# Fitting a minibinder to a helix-turn-helix protein

The binder covers a largely helical surface on a helix-turn-helix protein from Actinocrispum wychmicini, where a hydrophobic patch is bordered by serines, asparagines and several arginines.

Target sequence: MRWWPVSIEAIRWALNAAPIPRDRRDASSLAVVLVGLANHADPDGRNAFPSLARLAQYTRLSERSIRYALRELEKLDLIQGSDPDIVAAYVKRADRRPNGYDLAMHRHDCGQSG

Starting minibinder, 82 residues: SLEEDREFLQEVKNFLDFLREHFNLNLKEAKEEDEEEEEEVKEEYKNKLNFMKSLLEQYKPYFENKKAVQELIDYIEKLIAQ

Folding the sequences together gives this model.
Amino acid sequence: MRWWPVSIEAIRWALNAAPIPRDRRDASSLAVVLVGLANHADPDGRNAFPSLARLAQYTRLSERSIRYALRELEKLDLIQGSDPDIVAAYVKRADRRPNGYDLAMHRHDCGQSG
Amino acid sequence: SLEEDREFLQEVKNFLDFLREHFNLNLKEAKEEDEEEEEEVKEEYKNKLNFMKSLLEQYKPYFENKKAVQELIDYIEKLIAQ
């Protein structure tokens, strides 16, 4: 049995299946941020709550670019806000509590699958 | 399994192709603007490649075929060095 990190299915979805419009000027930045979120998600794509600073550090994008990408991913219905009670259970200090995101892993790029 | 390793690596390769296509489109537009915008596009592409390299390094221990993962990491390093 292989021991995959809990987020591997979310990562595979973000890499291959998430329906990011490819003709957008920001498409690759949206995709990288989505993969970065997936790397912090549960196996079902829920409860990704890295801070903006942490996302910026490891995607190598500015915090401004991260905020923009998250807003655009939300507009595209690829992410939505997590249950705030679950995030609060993990991060007790509200002034340091990052926003949590759920990935819409039910959505797929239908153009390639049968 | 070895099949799951291959499938994941193929998904990463496809994503790298997407990053390259998007980079080429953005580079073409940036060259029409100025050299500063062109350098920003190049730097952003290298940053995204470094992110992908780091992701593969994080997951390499979970692969059965570690050589295949390392070959893809090495390929990304060559792209960054260009």
């Amino acid at each position: 049995m292989r021991w995959w990190p809990v987020s591997i299915e979310a990562i595979r979805w973000a890499l291959n299946a998430a329906p990011i419009p490819r003709d957008r000027r920001d498409a690759s930045s949206l995709a990288v941020v989505l993969v970065g979120l997936a790397n912090h998600a549960d196996p079902d794509g829920r409860n990704a709550f890295p801070s903006l600073a942490r996302l910026a550090q490891y995607t190598r994008l500015s915090e401004r670019s991260i905020r923009y990408a998250l807003r655009e991913l939300e507009k595209l219905d690829l992410i939505q806000g997590s249950d705030p009670d679950i995030v609060a259970a993990y991060v007790k200090r509200a002034d340091r509590r990052p926003n949590g995101y759920d990935l819409a892993m039910h959505r797929h790029d239908c153009g390639q699958s049968g | 399994s070895l099949e799951e390793d291959r499938e994941f690596l193929q998904e990463v390769k496809n994503f790298l192709d997407f990053l390259r296509e998007h980079f080429n489109l953005n580079l073409k537009e940036a060259k029409e603007e100025d050299e500063e915008e062109e350098e920003e596009v190049k730097e952003e592409y290298k940053n995204k490649l470094n992110f992908m390299k780091s992701l593969l390094e994080q997951y390499k221990p979970y692969f059965e075929n570690k050589k295949a993962v390392q070959e893809l990491i090495d390929y990304i390093e060559k792209l960054i060095a260009q």

From the binder's first helix, Phe8, Phe15 and Phe18 cover a strip running from target Ile8 past Leu15 to Ala27. From its second helix, Phe51 meets target Val32, Val35 and Tyr58. All structures and outcomes here come from computation, not measurement. Each design mutates the incumbent, the best design so far, and its mutations are kept only if it ranks higher.

## Design 1

The mutant changes glutamate 11 to alanine, leucine 25 to lysine and tyrosine 62 to leucine; predicted binding is enhanced. Ala11 gives up a salt bridge to target Arg12 and rests against Leu15. Lys25 adds a hydrogen bond to the target's Asp23 backbone, while Leu62 leaves target Trp4 and Pro5 for Arg2. Their separate contributions are unknown, and all three enter the new incumbent.

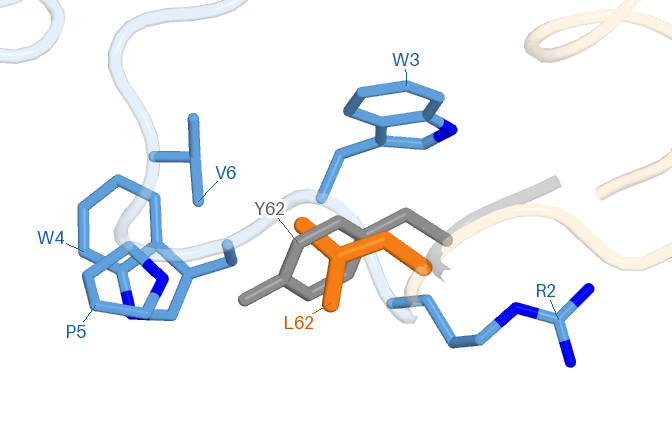
Tyrosine 62 to leucine near target Arg2, Trp3 and Trp4, with the old side chain gray, the new one orange and target residues blue. Dashes in these pictures mark polar contacts in a single prediction; the discussion ignores those that don't recur across predictions.

## Design 2

After mutation of histidine 22 to methionine, asparagine 50 to tyrosine and aspartate 74 to asparagine, the binder is predicted to hold about as tightly as the incumbent, which stays. Met22 loses histidine's hydrogen bonds but still covers target Ala27 and Ser28, suggesting that packing suffices there. Tyr50 keeps the contact with target Arg60, and position 74 lies outside the interface.

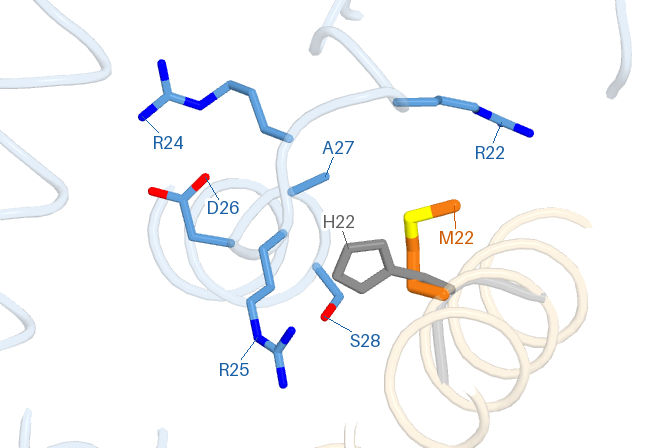
Histidine 22 to methionine beside target Arg25, Ala27 and Ser28.

## Design 3

The binder is altered from asparagine 14 to histidine, phenylalanine 15 to methionine and leucine 55 to threonine. Its modelled grip loosens. His14 preserves the hydrogen bond to target Asn16, but Met15 no longer reaches target Val32 and Val35, and Thr55 loses a slight touch on Val35. Poorer coverage of the hydrophobic patch is a likely cause.

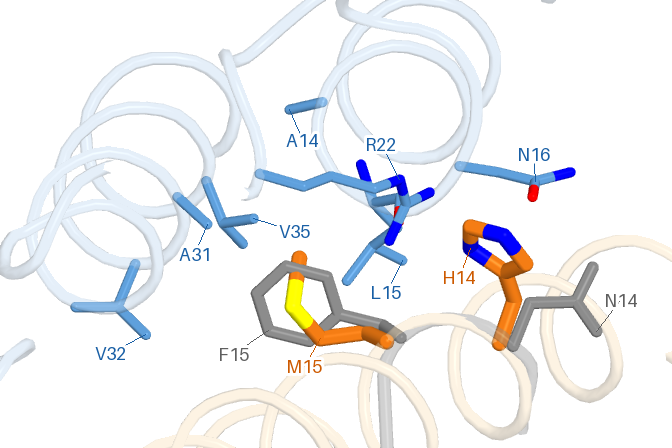
Phenylalanine 15 to methionine and asparagine 14 to histidine, with target Leu15, Asn16, Val32 and Val35.

## Design 4

Changing phenylalanine 15 to valine, lysine 48 to methionine and proline 61 to tryptophan leaves the predicted hold much looser. Short Val15 reaches only target Leu15, and Met48 cannot replace lysine's hydrogen bonds to target Ser28 and Ser29. Either loss could outweigh the new contact between Trp61 and target Trp3.

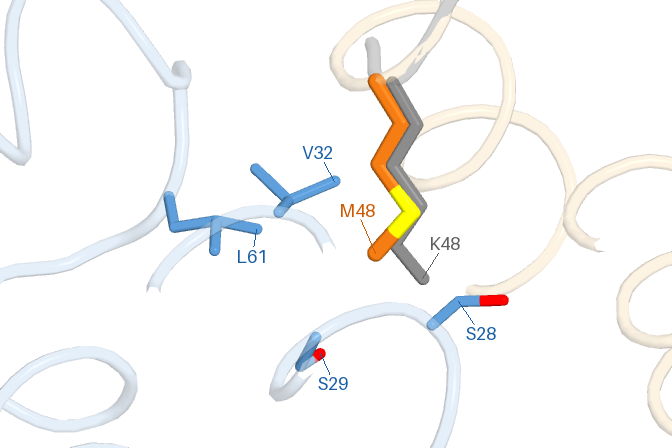
Lysine 48 to methionine near target Ser28, Ser29 and Val32.

## Design 5

Mutating phenylalanine 18 to leucine, leucine 19 to valine and glutamate 21 to aspartate in the first helix strongly disfavors predicted binding. Leu18 loses target Ala27, Ser28 and Ala31, and Val19 only grazes Ser28. Shortening these neighbors together may leave a gap that Asp21's salt bridge to target Arg22 cannot offset.

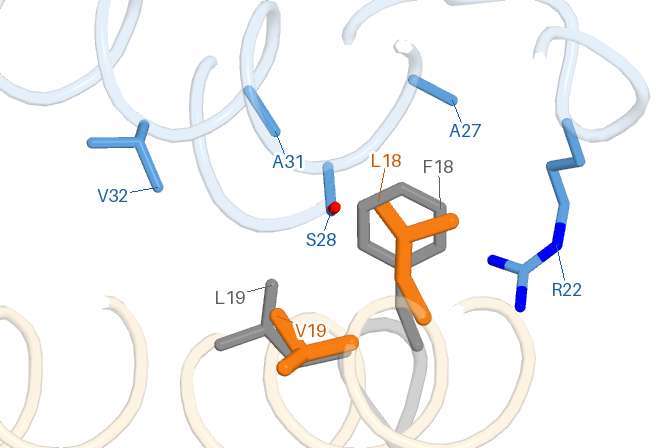
Phenylalanine 18 to leucine and leucine 19 to valine, facing target Ala27, Ser28 and Ala31.

## Design 6

Owing to mutations of glutamate 7 to methionine, phenylalanine 8 to arginine and leucine 19 to phenylalanine, the modelled complex weakens greatly. Met7 forfeits a salt bridge to target Arg12. Arg8 pairs with target Glu9 but abandons Trp3 and Ile11. The bulkier Phe19 reaches target Val32 as binder Phe15 loses it, which may signal crowding.

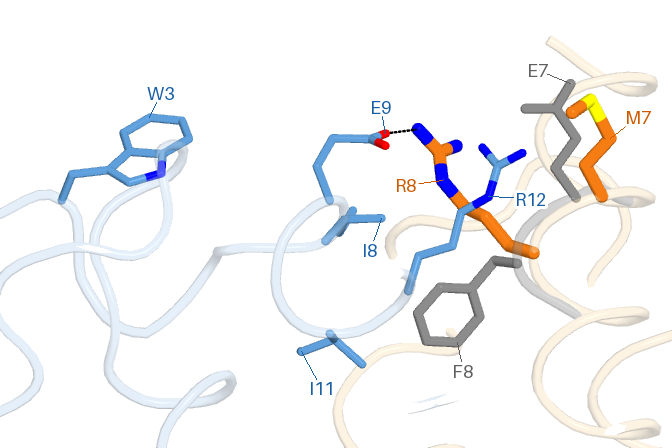
Phenylalanine 8 to arginine and glutamate 7 to methionine, with target Ile8, Glu9 and Arg12.

## Design 7

This mutant takes asparagine 14 to threonine, histidine 22 to tyrosine, methionine 52 to leucine and glutamine 58 to threonine; computed binding is diminished. Thr14, Tyr22 and Thr58 drop hydrogen bonds to target Asn16, Ser28 and Asn39, respectively, while Leu52 recedes from target Leu15. Several small losses may add up.

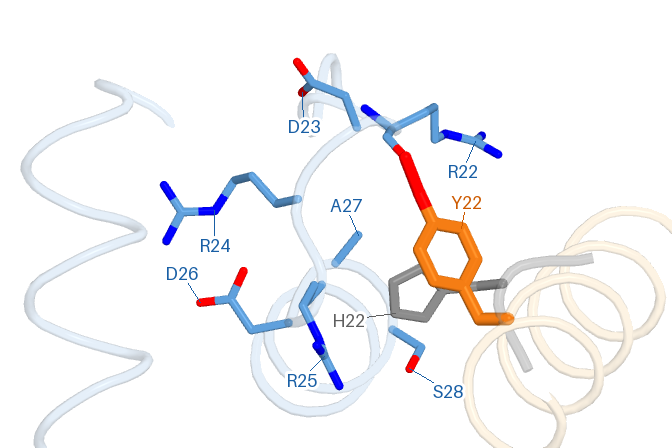
Histidine 22 to tyrosine beside target Arg24, Arg25 and Ser28.

## Design 8

After changing lysine 25 to leucine, phenylalanine 51 to methionine and leucine 62 to tyrosine, the binder is expected to hold about as well as the incumbent, which remains. Met51 keeps the ring's contacts with target Val32, Val35, Tyr58 and Thr59, so a flexible hydrophobic chain seems adequate. The other mutations restore starting residues, giving up hydrogen bonds to target Asp23 and Arg2 without evident net cost.

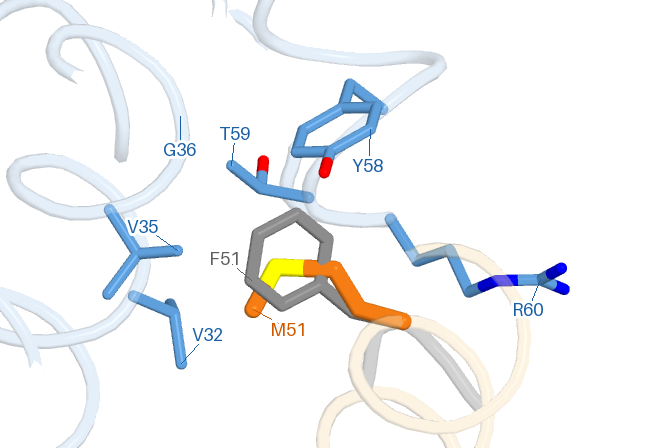
Phenylalanine 51 to methionine against target Val32, Val35 and Tyr58.

## Design 9

The mutations are alanine 11 to aspartate, phenylalanine 15 to tyrosine, phenylalanine 63 to methionine and glutamate 64 to aspartate. The predicted grip slackens sharply. Asp11 pairs with target Arg12 and Tyr15 bonds to the backbone of target Ala31 and Val32, but burying polar groups here may cost more than these bonds return. Loop residues 63 and 64 also release target Trp3 and Arg2.

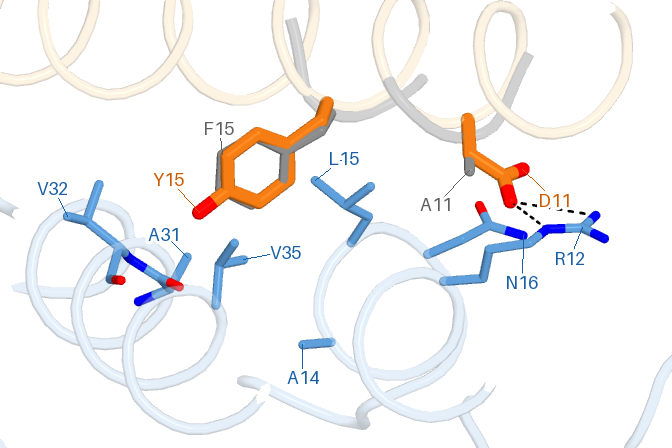
Phenylalanine 15 to tyrosine and alanine 11 to aspartate, with target Arg12, Leu15, Ala31 and Val32.

## Design 10

Changing valine 12 to lysine, phenylalanine 18 to glutamine and glutamine 58 to asparagine leaves the computed hold far looser. In the incumbent, these positions lie by target Leu15, Ala31 and Asn39, respectively. The mutant cannot be placed reliably, so contacts offer no explanation. A charge at position 12 might disturb the binder's own packing.

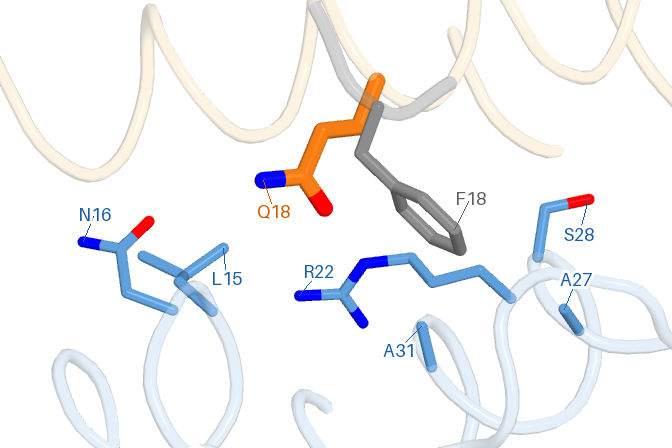
Phenylalanine 18 to glutamine, shown with target Arg22, Ala27 and Ala31.

## Design 11

Mutating valine 12 to threonine, leucine 19 to lysine and asparagine 50 to glycine heavily disfavors modelled binding. Lys19 gains hydrogen bonds to target Ser28 as binder His22 loses its own, and Gly50 leaves target Arg60. Polar replacements for two hydrophobic residues, plus a glycine within a helix, may also destabilize the binder.

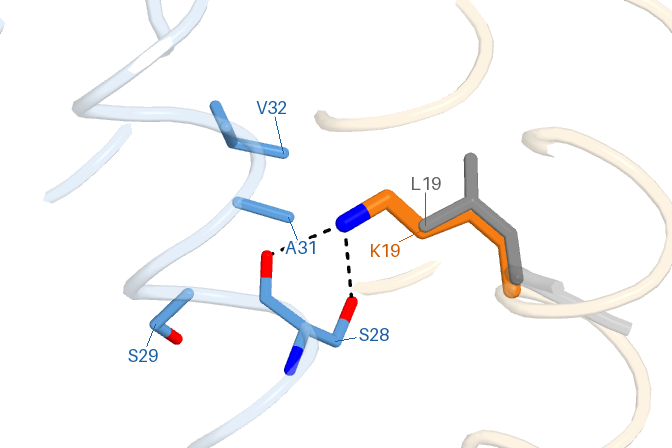
Leucine 19 to lysine near target Ser28 and Val32.

## Design 12

With serine 1 changed to alanine, asparagine 50 to arginine and glutamate 64 to aspartate, the complex keeps roughly its predicted strength, and the incumbent stands. Arg50 still lies against target Arg60 despite their like charges. Asp64 loses the salt bridge to target Arg2, which therefore appears dispensable.

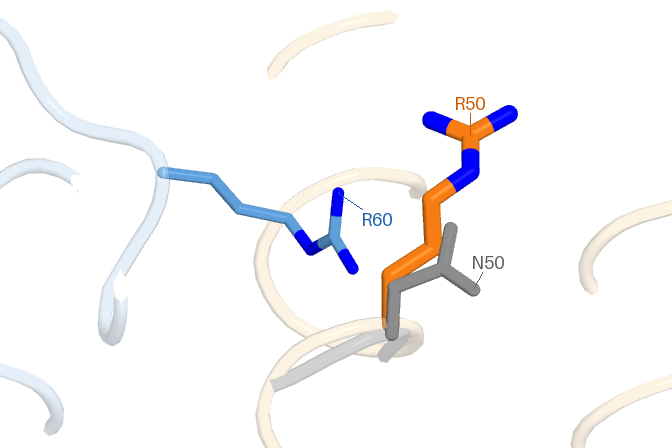
Asparagine 50 to arginine beside target Arg60.

## Design 13

The mutant converts valine 12 to glutamate, phenylalanine 18 to aspartate, asparagine 47 to glutamate and methionine 52 to alanine; predicted binding is greatly diminished. No dependable bound arrangement emerges, so the new contacts are unknown. Val12 and Met52 both sit near target Leu15 in the incumbent, and charging one while truncating the other may undermine that region.

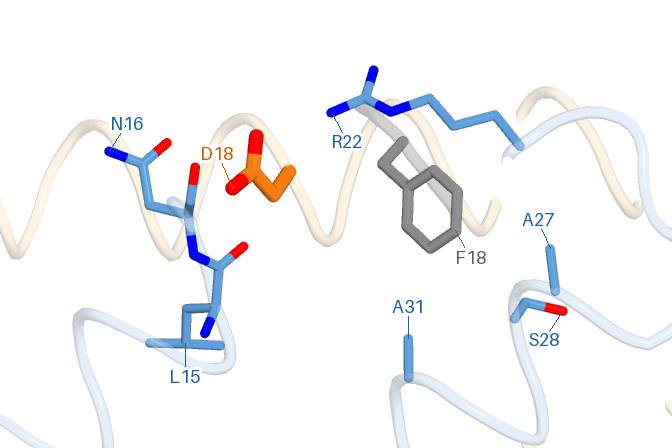
Phenylalanine 18 to aspartate, overlaid on the incumbent's pose near target Arg22, Ala27 and Ala31.

## Design 14

After mutation of asparagine 47 to glutamate, glutamine 58 to methionine and leucine 62 to arginine, the modelled binder holds about as tightly as the incumbent, which is retained. Glu47 gains a salt bridge to target Arg60, Met58 loses the hydrogen bond to target Asn39, and Arg62 makes no lasting contact. These effects may be small or may cancel.

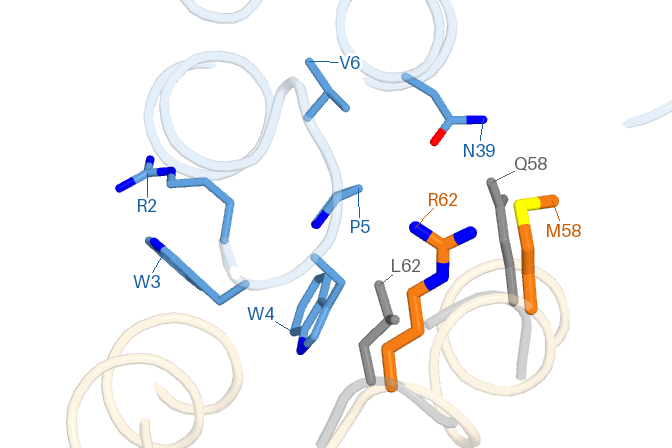
Leucine 62 to arginine and glutamine 58 to methionine, with target Arg2, Trp3 and Asn39.

## Design 15

The binder is altered from histidine 22 to methionine, lysine 48 to histidine, tyrosine 59 to leucine and aspartate 74 to asparagine. Its predicted grip tightens, making it the incumbent. Met22 trades hydrogen bonds for added packing against target Arg22. His48 preserves the bonds to target Ser28 and Ser29, while Leu59 keeps target Val6 and Ile11 but leaves Trp3 and Asn39.

Met22 and Asn74 bring no net gain in design 2, which points tentatively to His48 or Leu59. Histidine may satisfy the serines without placing a full charge beside target Val32.

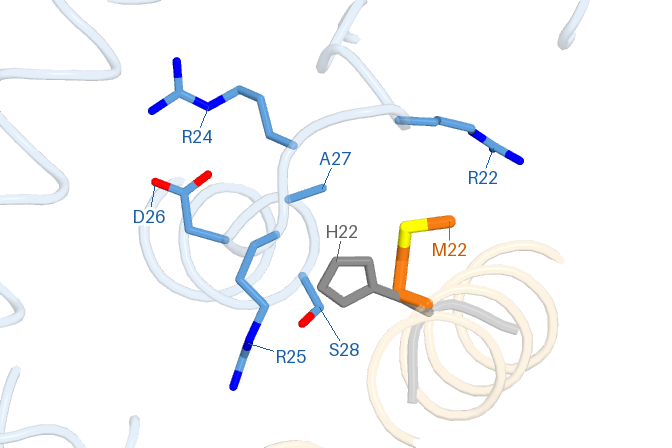
Histidine 22 to methionine near target Arg22, Ala27 and Ser28.

## Design 16

Changing phenylalanine 51 to leucine, glutamine 58 to arginine and leucine 62 to tyrosine leaves the expected hold looser than the new incumbent's. Leu51 loses target Val35 and Gly36, and Arg58 makes no hydrogen bond to target Asn39. Tyr62 shifts to target Trp4 and Pro5, while binder Leu59 loses its packing. Reduced hydrophobic coverage plausibly contributes.

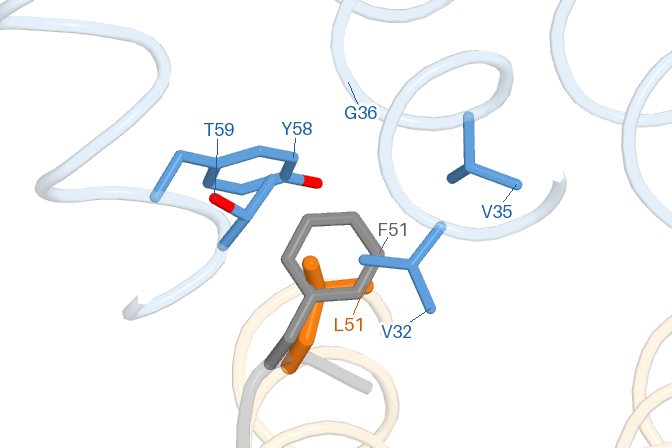
Phenylalanine 51 to leucine, with target Val32, Val35 and Gly36.

## Design 17

Mutating phenylalanine 18 to glutamate, asparagine 50 to aspartate and leucine 62 to methionine is about neutral for predicted binding, so the incumbent stays. Glu18 and Asp50 exchange packing for salt bridges to target Arg22 and Arg60, and Met62 adds target Ile8. The ring at position 18 is thus replaceable here, perhaps because charge pairing compensates.

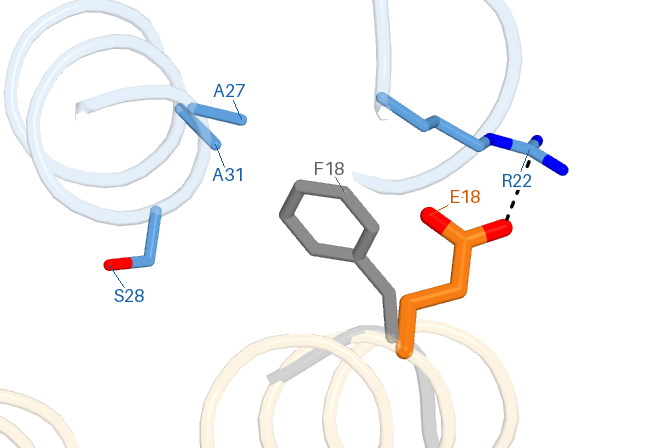
Phenylalanine 18 to glutamate beside target Arg22 and Ala27.

## Design 18

With phenylalanine 8 changed to leucine, alanine 11 to glutamate, methionine 22 to arginine and asparagine 26 to valine, the computed complex stays about as strong, and the incumbent remains. Leu8 loses target Ile11 and Leu15, and Val26 loses a hydrogen bond to the target's Arg25 backbone. In possible compensation, Glu11 pairs with target Arg12, and binder Arg22 bonds to the backbone of target Arg22 and Arg24.

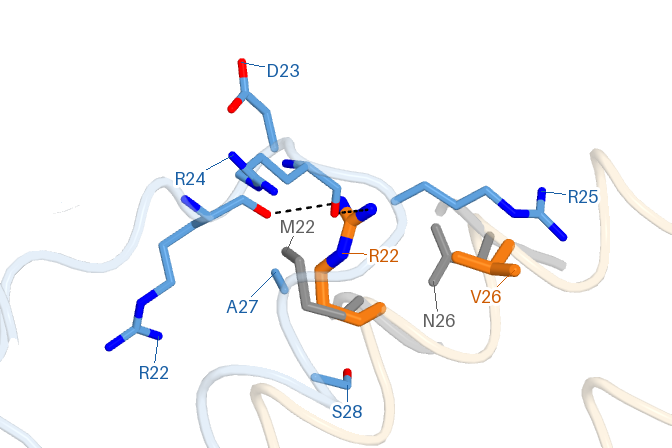
Methionine 22 to arginine and asparagine 26 to valine along target Arg22 through Arg25.

## What the target wants

The best overall is design 15, predicted to bind better than the start. It carries Ala11, Lys25 and Leu62 from design 1, together with Met22, His48, Leu59 and Asn74.

Final sequence: SLEEDREFLQAVKNFLDFLREMFNKNLKEAKEEDEEEEEEVKEEYKNHLNFMKSLLEQLKPLFENKKAVQELINYIEKLIAQ

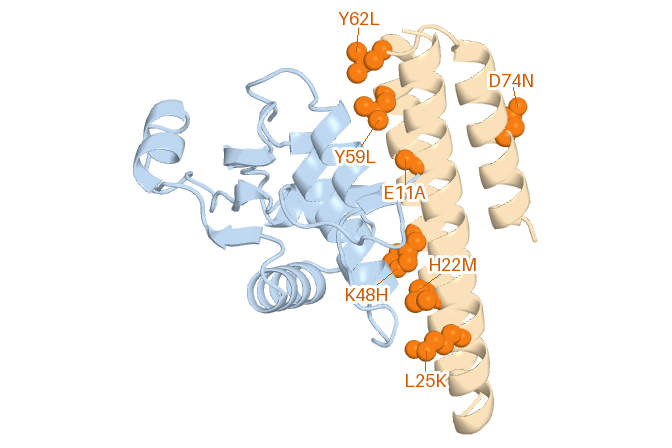
The final complex, with the target pale blue, the binder pale orange and side chains that differ from the start as orange spheres.

Because mutations always come in groups, each preference is an inference. The predictions favor large hydrophobic side chains over target Leu15, Val32 and Val35: phenylalanine at binder position 15, and phenylalanine or methionine at 51. They also favor keeping binder Val12 and Leu19, with a hydrophobic residue at 8. At 48 they favor a hydrogen-bonding partner for target Ser28 and Ser29, and the best combination has histidine there and leucine at 59.

The arginine-rich rim is more permissive. Binder position 18 can use phenylalanine for packing or glutamate for a salt bridge, and positions 22, 50 and 62 accept varied chemistry. The predictions argue against shrinking Phe15 or giving it a hydroxyl, resizing Leu19, and putting polar or charged side chains at 8, 12 or 19, even where a new hydrogen bond or salt bridge results.